Researcher: A methionine on a target helix sits amid this site, touched by several binder side chains. The target is a bacterial protein with a MerR-type helix-turn-helix domain.

Target sequence: MTSAKRIRLGKGLMKVGEIAEEAGVMPSTVKFYTEEGLLDVADRTLGGYRLYDRDKTIRRVIAIRAMTSRRLSLSELRPKRN

Starting minibinder, 85 residues: NEIEKLLKELAKASEEDLPKTVKKLKKLLKRLAKGSEDDAEEAIASMRNFFQKNPGLDRKKKRALMKLYIFLYDLVEEAKEEENQ

The predicted pose of the binder on its target:
Amino acid sequence: MTSAKRIRLGKGLMKVGEIAEEAGVMPSTVKFYTEEGLLDVADRTLGGYRLYDRDKTIRRVIAIRAMTSRRLSLSELRPKRN
Amino acid sequence: NEIEKLLKELAKASEEDLPKTVKKLKKLLKRLAKGSEDDAEEAIASMRNFFQKNPGLDRKKKRALMKLYIFLYDLVEEAKEEENQ
Repeated sequence: MTSAKRIRLGKGLMKVGEIAEEAGVMPSTVKFYTEEGLLDVADRTLGGYRLYDRDKTIRRVIAIRAMTSRRLSLSELRPKRN
Repeated sequence: NEIEKLLKELAKASEEDLPKTVKKLKKLLKRLAKGSEDDAEEAIASMRNFFQKNPGLDRKKKRALMKLYIFLYDLVEEAKEEENQ
């Protein structure tokens, strides 16, 4: 882990792929939720990559999945694919 | 039941009236988030149940409802975090 990455994660700022991995969803799902206005981009890297608040964003992804699944409990929101 | 009435109003809202109904719901959700934990959790469950029982909602209404659900969920979680500090 680079020093810049460690500092960023210490501030609770995560990239799309990091959110996806922790929330158990595909990166395309995180991008889709962002485009629909359901997730907030907290900051951007110098290269323009989206940064998300870790705790707030993970909670939202879990909540969205719970809302959109008829029979999915919070325990069932963990990844079951790949 | 106040939340259920407003949710039904949201489902029937015209494009012009939808933002007004969203405002009413935001005010109600803020009040519920400051109330008892049981009331807030019941509101969360009611919104989830309404969303799932109304799959025919158009895309704008589904998006509005999802944003309101997230709004309430975040308010409740922020209140819990402040109590634990």

Modeller: That is the target's Met67, contacted from binder helices 3 and 4. All structures and binding outcomes here come from computation, not experiment. Each variant is compared with the baseline, the best design so far.

Researcher: K80R changes binder Lys80, on helix 4, which has no steady target contact. Is the variant predicted to bind more strongly or more weakly?

Modeller: Neither; predicted binding is equivalent. Arginine keeps the charge and also finds no partner. The baseline stays.

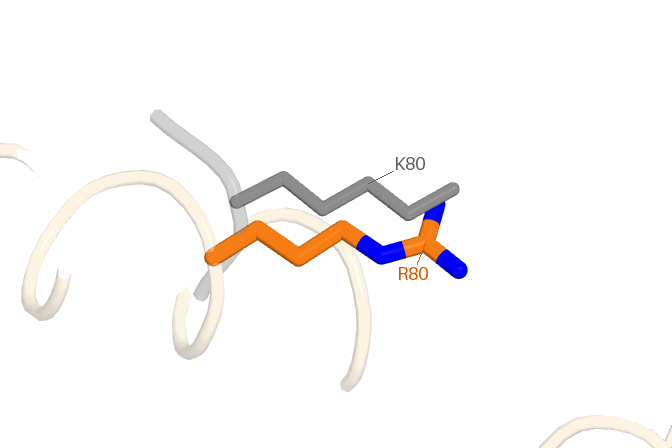
K80R, with no target residue near enough to draw; close-ups show old side chains in gray, new ones in orange and target residues in blue. These views use one predicted model apiece and draw its polar contacts as dashes; only those that persist from model to model count as bonds in the text.

Researcher: Binder Ala45, on helix 3, also lacks a steady contact. Does A45R help or hurt?

Modeller: Neither, by prediction. The longer side chain gains no lasting hold on the target, and the mutation is set aside.

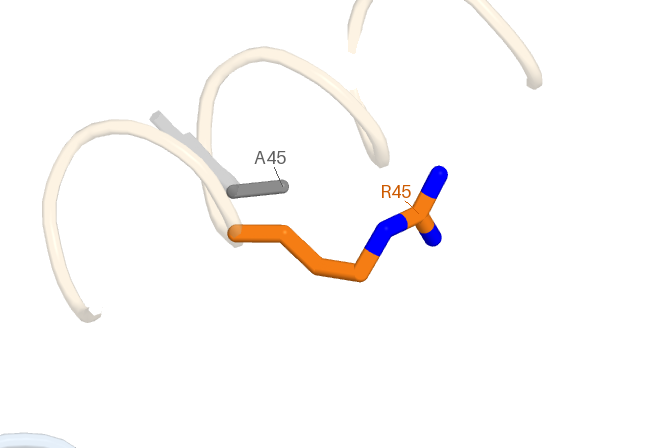
A45R, with no target residue within drawing range.

Researcher: Binder Tyr73, on helix 4, lies against the target's Arg59 and Ala63. Is Y73E expected to keep, gain or lose binding?

Modeller: It is expected to keep it. Glutamate still touches Ala63 but not Arg59, suggesting the aromatic ring is dispensable. The baseline is unchanged.

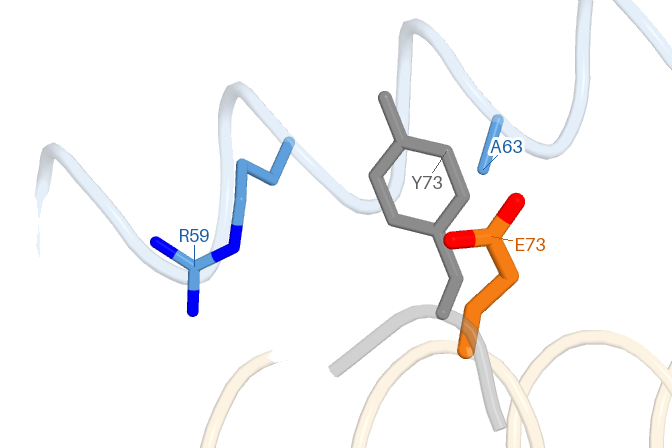
Y73E beside target Arg59 and Ala63.

Researcher: Binder Lys67, on helix 4, rests on Gly37 in a target loop. What is the impact of K67P on binding?

Modeller: Negative, the model predicts, and no reliable pose emerges. Proline lacks the backbone NH needed for a helical hydrogen bond, so it may distort this contact helix. Lysine stays.

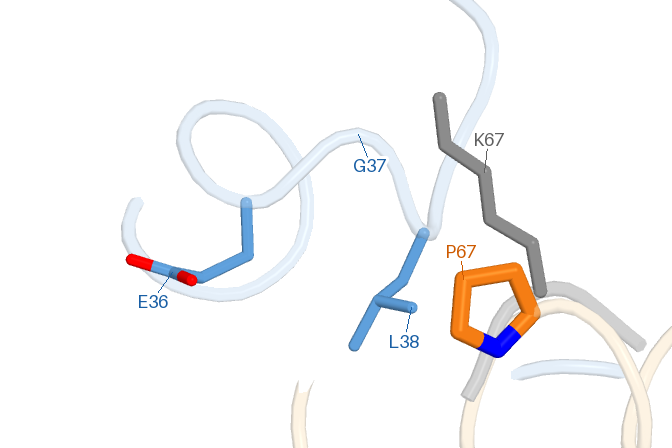
K67P near target Glu36, Gly37 and Leu38.

Researcher: On binder helix 4, Asp74 forms a salt bridge with target Arg60, and Glu77 touches target Arg59. How does the variant with D74L and E77L fare?

Modeller: It fares worse in the predictions, with an uncertain pose, and is dropped. Two leucines probably suit these charged arginines poorly, though the mutations cannot be judged separately.

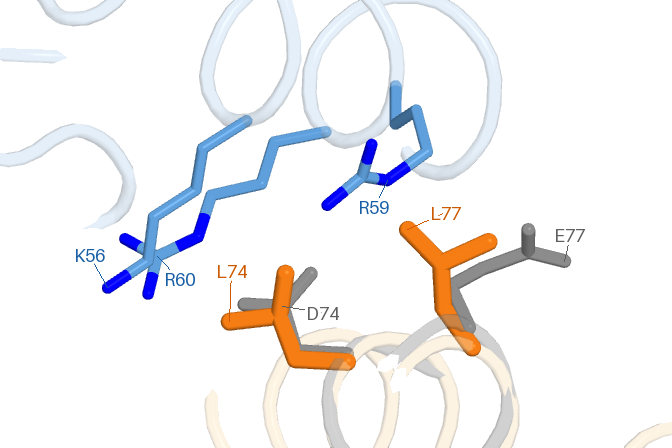
D74L and E77L with target Lys56, Arg59 and Arg60.

Researcher: D74K reverses the charge of that binder aspartate facing target Arg60. A stronger binder, or a weaker one?

Modeller: Neither, as modelled. The pose shifts, and the lysine pairs with target Asp40 while lying against the like-charged Arg60. Binder Glu77 gains a salt bridge to target Arg59, while binder Arg59 loses its own to target Glu36. Such trades may cancel out. The baseline keeps aspartate.

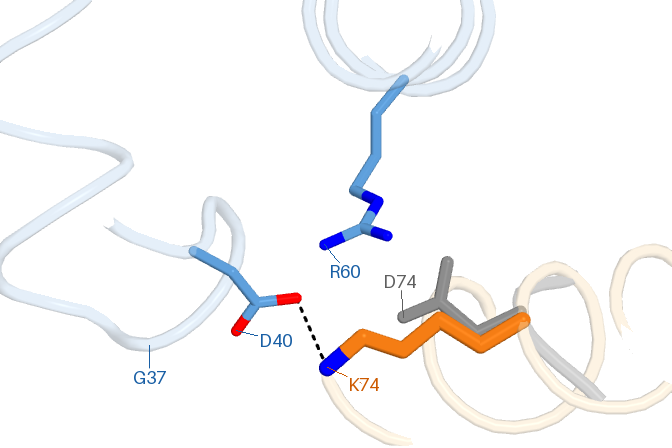
D74K among target Gly37, Asp40 and Arg60.

Researcher: K34G changes binder Lys34, on helix 2 and without steady target contact, while D74E lengthens the acid paired with target Arg60. Does the pair help or hurt?

Modeller: It is predicted to help, and becomes the baseline. Binder Glu74 keeps the salt bridge and also packs against Arg60, while Gly34 makes no contact. The bridge from binder Arg59 to target Glu36 is lost. Glutamate's extra reach is a plausible cause, but neither mutation is isolated.

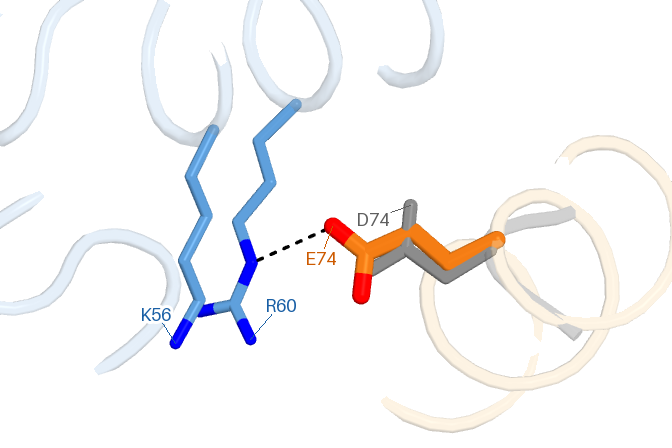
D74E with target Lys56 and Arg60.

Researcher: Binder Phe51, on helix 3, contacts target Met67 and Thr68. Binder Ile70, on helix 4, sits against target Leu38, Arg60 and Ile64. Should F51I with I70V keep, gain or lose binding?

Modeller: It is expected to lose a great deal, and no convincing pose remains. Both mutations shrink hydrophobic side chains, probably leaving gaps in the interface, though their shares are unknown. Neither is kept.

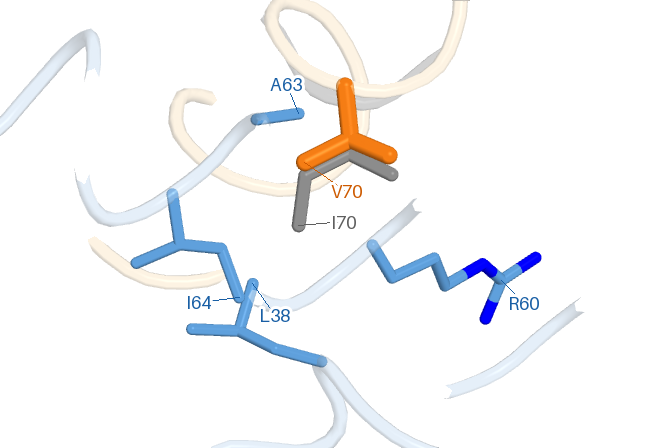
I70V with target Leu38, Arg60, Ala63 and Ile64.

Researcher: Binder Lys67 now touches target Gly37 and Leu38. How would you describe the impact of K67E?

Modeller: Negative, by prediction, with no dependable pose. Glutamate is shorter and brings negative charge near target Glu36, so poorer packing or repulsion could be responsible. Lysine is retained.

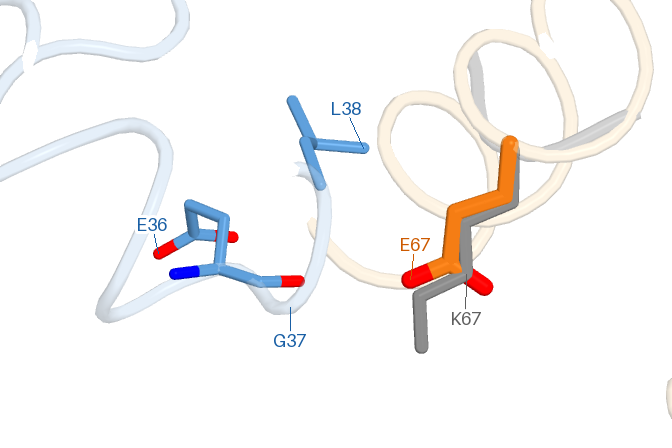
K67E beside target Glu36, Gly37 and Leu38.

Researcher: I70F puts a ring where binder Ile70 meets target Leu38, Arg60 and Ile64. How does it fare against the baseline?

Modeller: Worse, in the model, and its placement is uncertain. Phenylalanine is hydrophobic too, so the likely issue is fit: this spot seems to suit isoleucine's size and shape. The mutation is discarded.

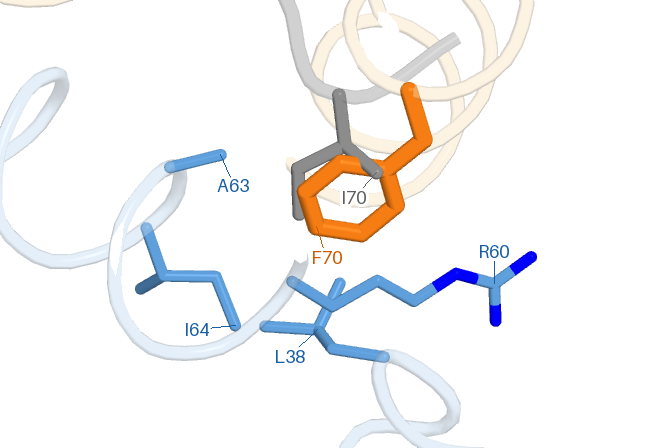
I70F among target Leu38, Arg60, Ala63 and Ile64.

Researcher: Take A45R, R48H and Q52H on binder helix 3, with E77D on helix 4. Ala45 and Glu77 have no steady contact in the baseline. Arg48 touches target Met67, and Gln52 hydrogen-bonds to that methionine's backbone and leans on target Arg70. Stronger or weaker?

Modeller: Stronger, as predicted, and all four enter the baseline. Binder Arg45 packs against target Leu72 and Leu74. Binder His48 touches target Met67 and Leu72 and hydrogen-bonds to the backbone of target Ser69. Binder His52 bonds to the backbones of both Met67 and Ser69, while binder Asp77 only grazes target Arg59.

Elsewhere, binder Ile44 gains target Leu72 and Leu77, binder Arg59 recovers its salt bridge, and binder Glu81 loses one to target Arg59. Broader coverage by helix 3 probably explains the gain. A45R alone is neutral earlier, so any benefit from it seems to depend on its surroundings.

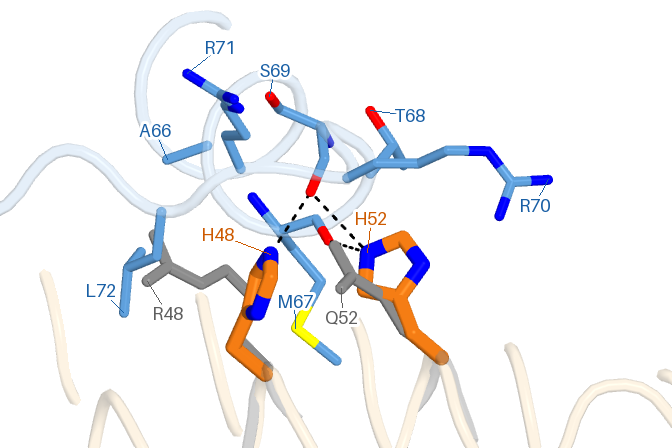
Q52H and R48H along the target stretch from Ala66 to Leu72.

Researcher: Binder Arg45 covers target Leu72 and Leu74, and binder Lys67 touches target Leu38. Does R45S with K67R help or hurt?

Modeller: It hurts predicted binding and is dropped. The serine scarcely reaches Leu72, and binder Ile44 loses that leucine, although the new arginine hydrogen-bonds to the backbone of target Gly37. Lost hydrophobic packing may outweigh that bond, but either mutation could contribute.

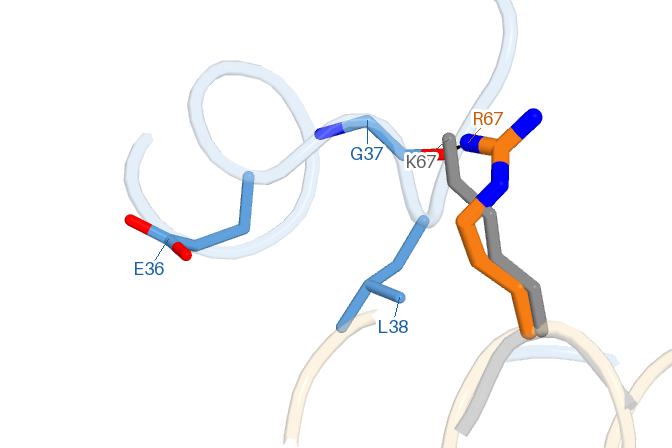
K67R near target Glu36, Gly37 and Leu38.

Researcher: Binder Tyr73 now rests on target Ala63 and Leu77. Is Y73V expected to keep, gain or lose binding?

Modeller: To gain, by prediction, and it becomes the baseline. Valine only brushes those two residues, and binder Ile44 loses target Leu77, so the contacts do not explain the improvement. As with Y73E, the ring appears unnecessary.

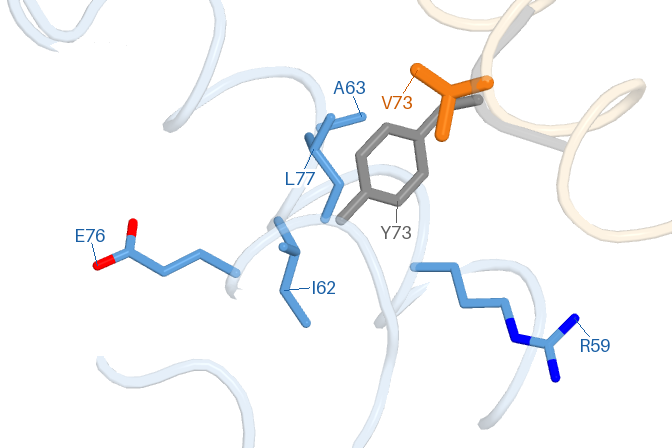
Y73V with target Arg59, Ala63 and Leu77.

Researcher: Binder Glu74 packs against target Arg60 and forms a salt bridge with it. What is the impact of E74Q?

Modeller: Negative, according to the model. Glutamine is similar in size but uncharged, and hardly meets Arg60. Binder Ile44 and Val73 gain some packing, apparently too little to replace the salt bridge. Glutamate stays.

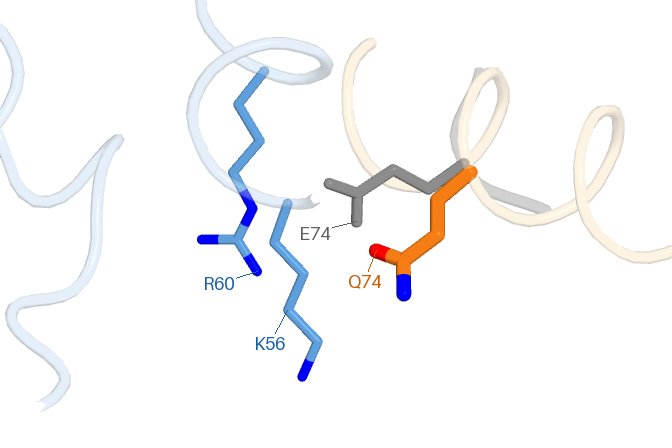
E74Q with target Lys56 and Arg60.

Researcher: Consider F51L, K67Y, Y69E and E74F together. Binder Phe51 touches target Met67 and Thr68, and binder Lys67 touches target Gly37 and Leu38. Binder Tyr69, on helix 4, covers target Ala63 and Met67, while binder Glu74 pairs with target Arg60. How does this variant fare?

Modeller: Far worse in the predictions, without a credible pose. It removes two rings from the methionine, puts a charge on a nonpolar patch and gives up a salt bridge. Any of these could matter, and none of the mutations is kept.

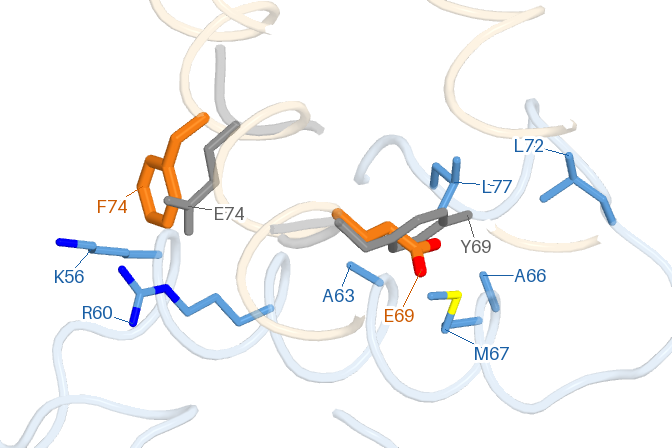
Y69E and E74F with target residues including Arg60, Ala63 and Met67.

Researcher: Binder Lys80 now lies close to the like-charged target Arg78. Does K80R make a stronger binder here, or a weaker one?

Modeller: Neither; the two are predicted to bind about equally. Arginine keeps the positive charge and makes only glancing contact with Arg78. The baseline stands.

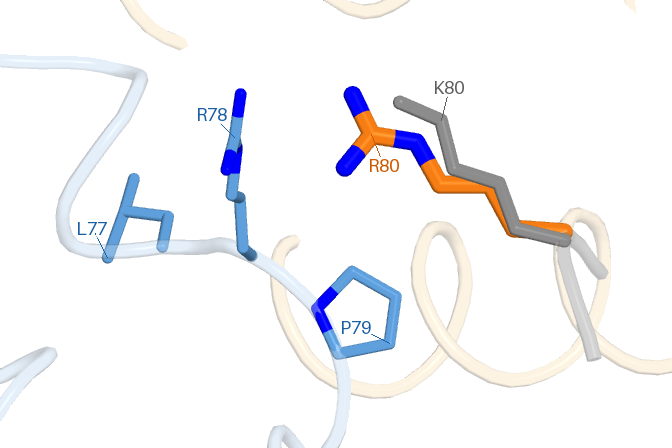
K80R near target Leu77, Arg78 and Pro79.

Researcher: Y69F removes the hydroxyl from binder Tyr69, which lies on target Ala63 and Met67. Does it help or hurt?

Modeller: It helps greatly, by prediction, and joins the baseline. Phenylalanine keeps both contacts. Binder Ile44 and Val73 gain packing on target Leu77, and Val73 on Ala63 too, while binder Phe51 loses target Thr68. Burying a hydroxyl without a hydrogen-bond partner is costly, so removing it may let these nonpolar surfaces fit together better.

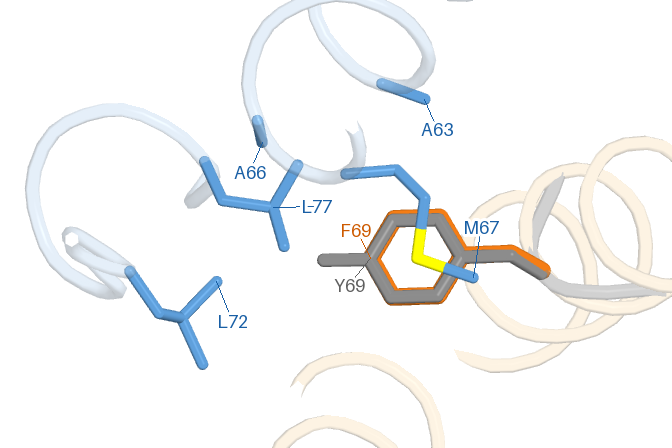
Y69F among target Ala63, Ala66, Met67, Leu72 and Leu77.

Researcher: Binder His52 hydrogen-bonds to the backbones of target Met67 and Ser69 and touches target Thr68 and Arg70. Binder Glu74 pairs with target Arg60. Should H52W with E74K keep, gain or lose binding?

Modeller: It is expected to lose heavily and is not adopted. Tryptophan preserves the hydrogen bonds, but the lysine has no steady contact, and a new salt bridge from binder Glu37 to target Arg78 does not compensate. Losing the Arg60 pairing is a plausible cause, as with E74Q. Yet lysine is tolerated here in the earlier, shifted pose, and tryptophan's bulk may share the blame.

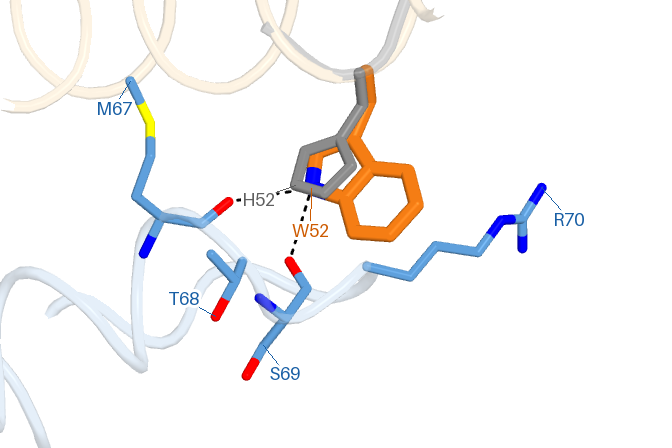
H52W beside target Met67, Thr68, Ser69 and Arg70.

Researcher: Which design is best overall?

Modeller: The one carrying K34G, A45R, R48H, Q52H, Y69F, Y73V, D74E and E77D. It is predicted to bind far better than the start, with a confidently modelled interface.

Final sequence: NEIEKLLKELAKASEEDLPKTVKKLKKLLKRLAGGSEDDAEEAIRSMHNFFHKNPGLDRKKKRALMKLFIFLVELVDEAKEEENQ

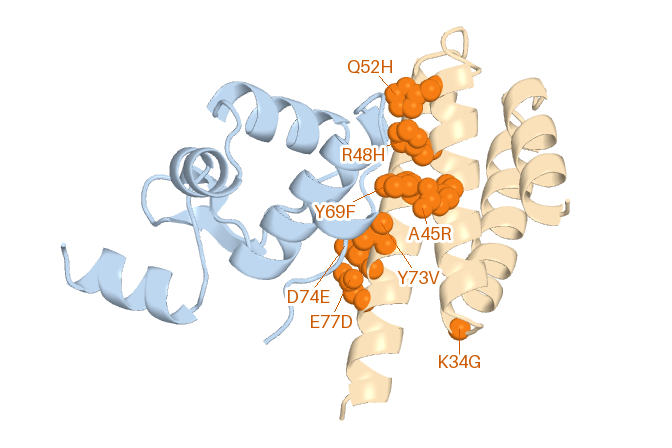
The final complex, with the target in pale blue, the binder in pale orange and side chains that differ from the start as orange spheres.

Researcher: What does this target want from a binder?

Modeller: The predictions favor a hydrophobic center, with binder Phe51, Met66 and Phe69 around target Met67, and binder Ile70 against target Leu38 and Ile64. Binder position 69 does best with a ring lacking the hydroxyl, and a small valine suffices at 73. On helix 3, they favor histidines at 48 and 52 bonding to the target backbone, with Ile44 and Arg45 covering target Leu72 and Leu74, though these are never tested singly in that arrangement.

Around the edge, the favored design pairs binder Glu74 and Asp77 with target Arg60 and Arg59, and binder Arg59 and Arg63 with target Glu36. The predictions argue against proline or glutamate in place of binder Lys67, a ring at 70, shrinking 51 and 70 together, and neutralizing the acid at 74.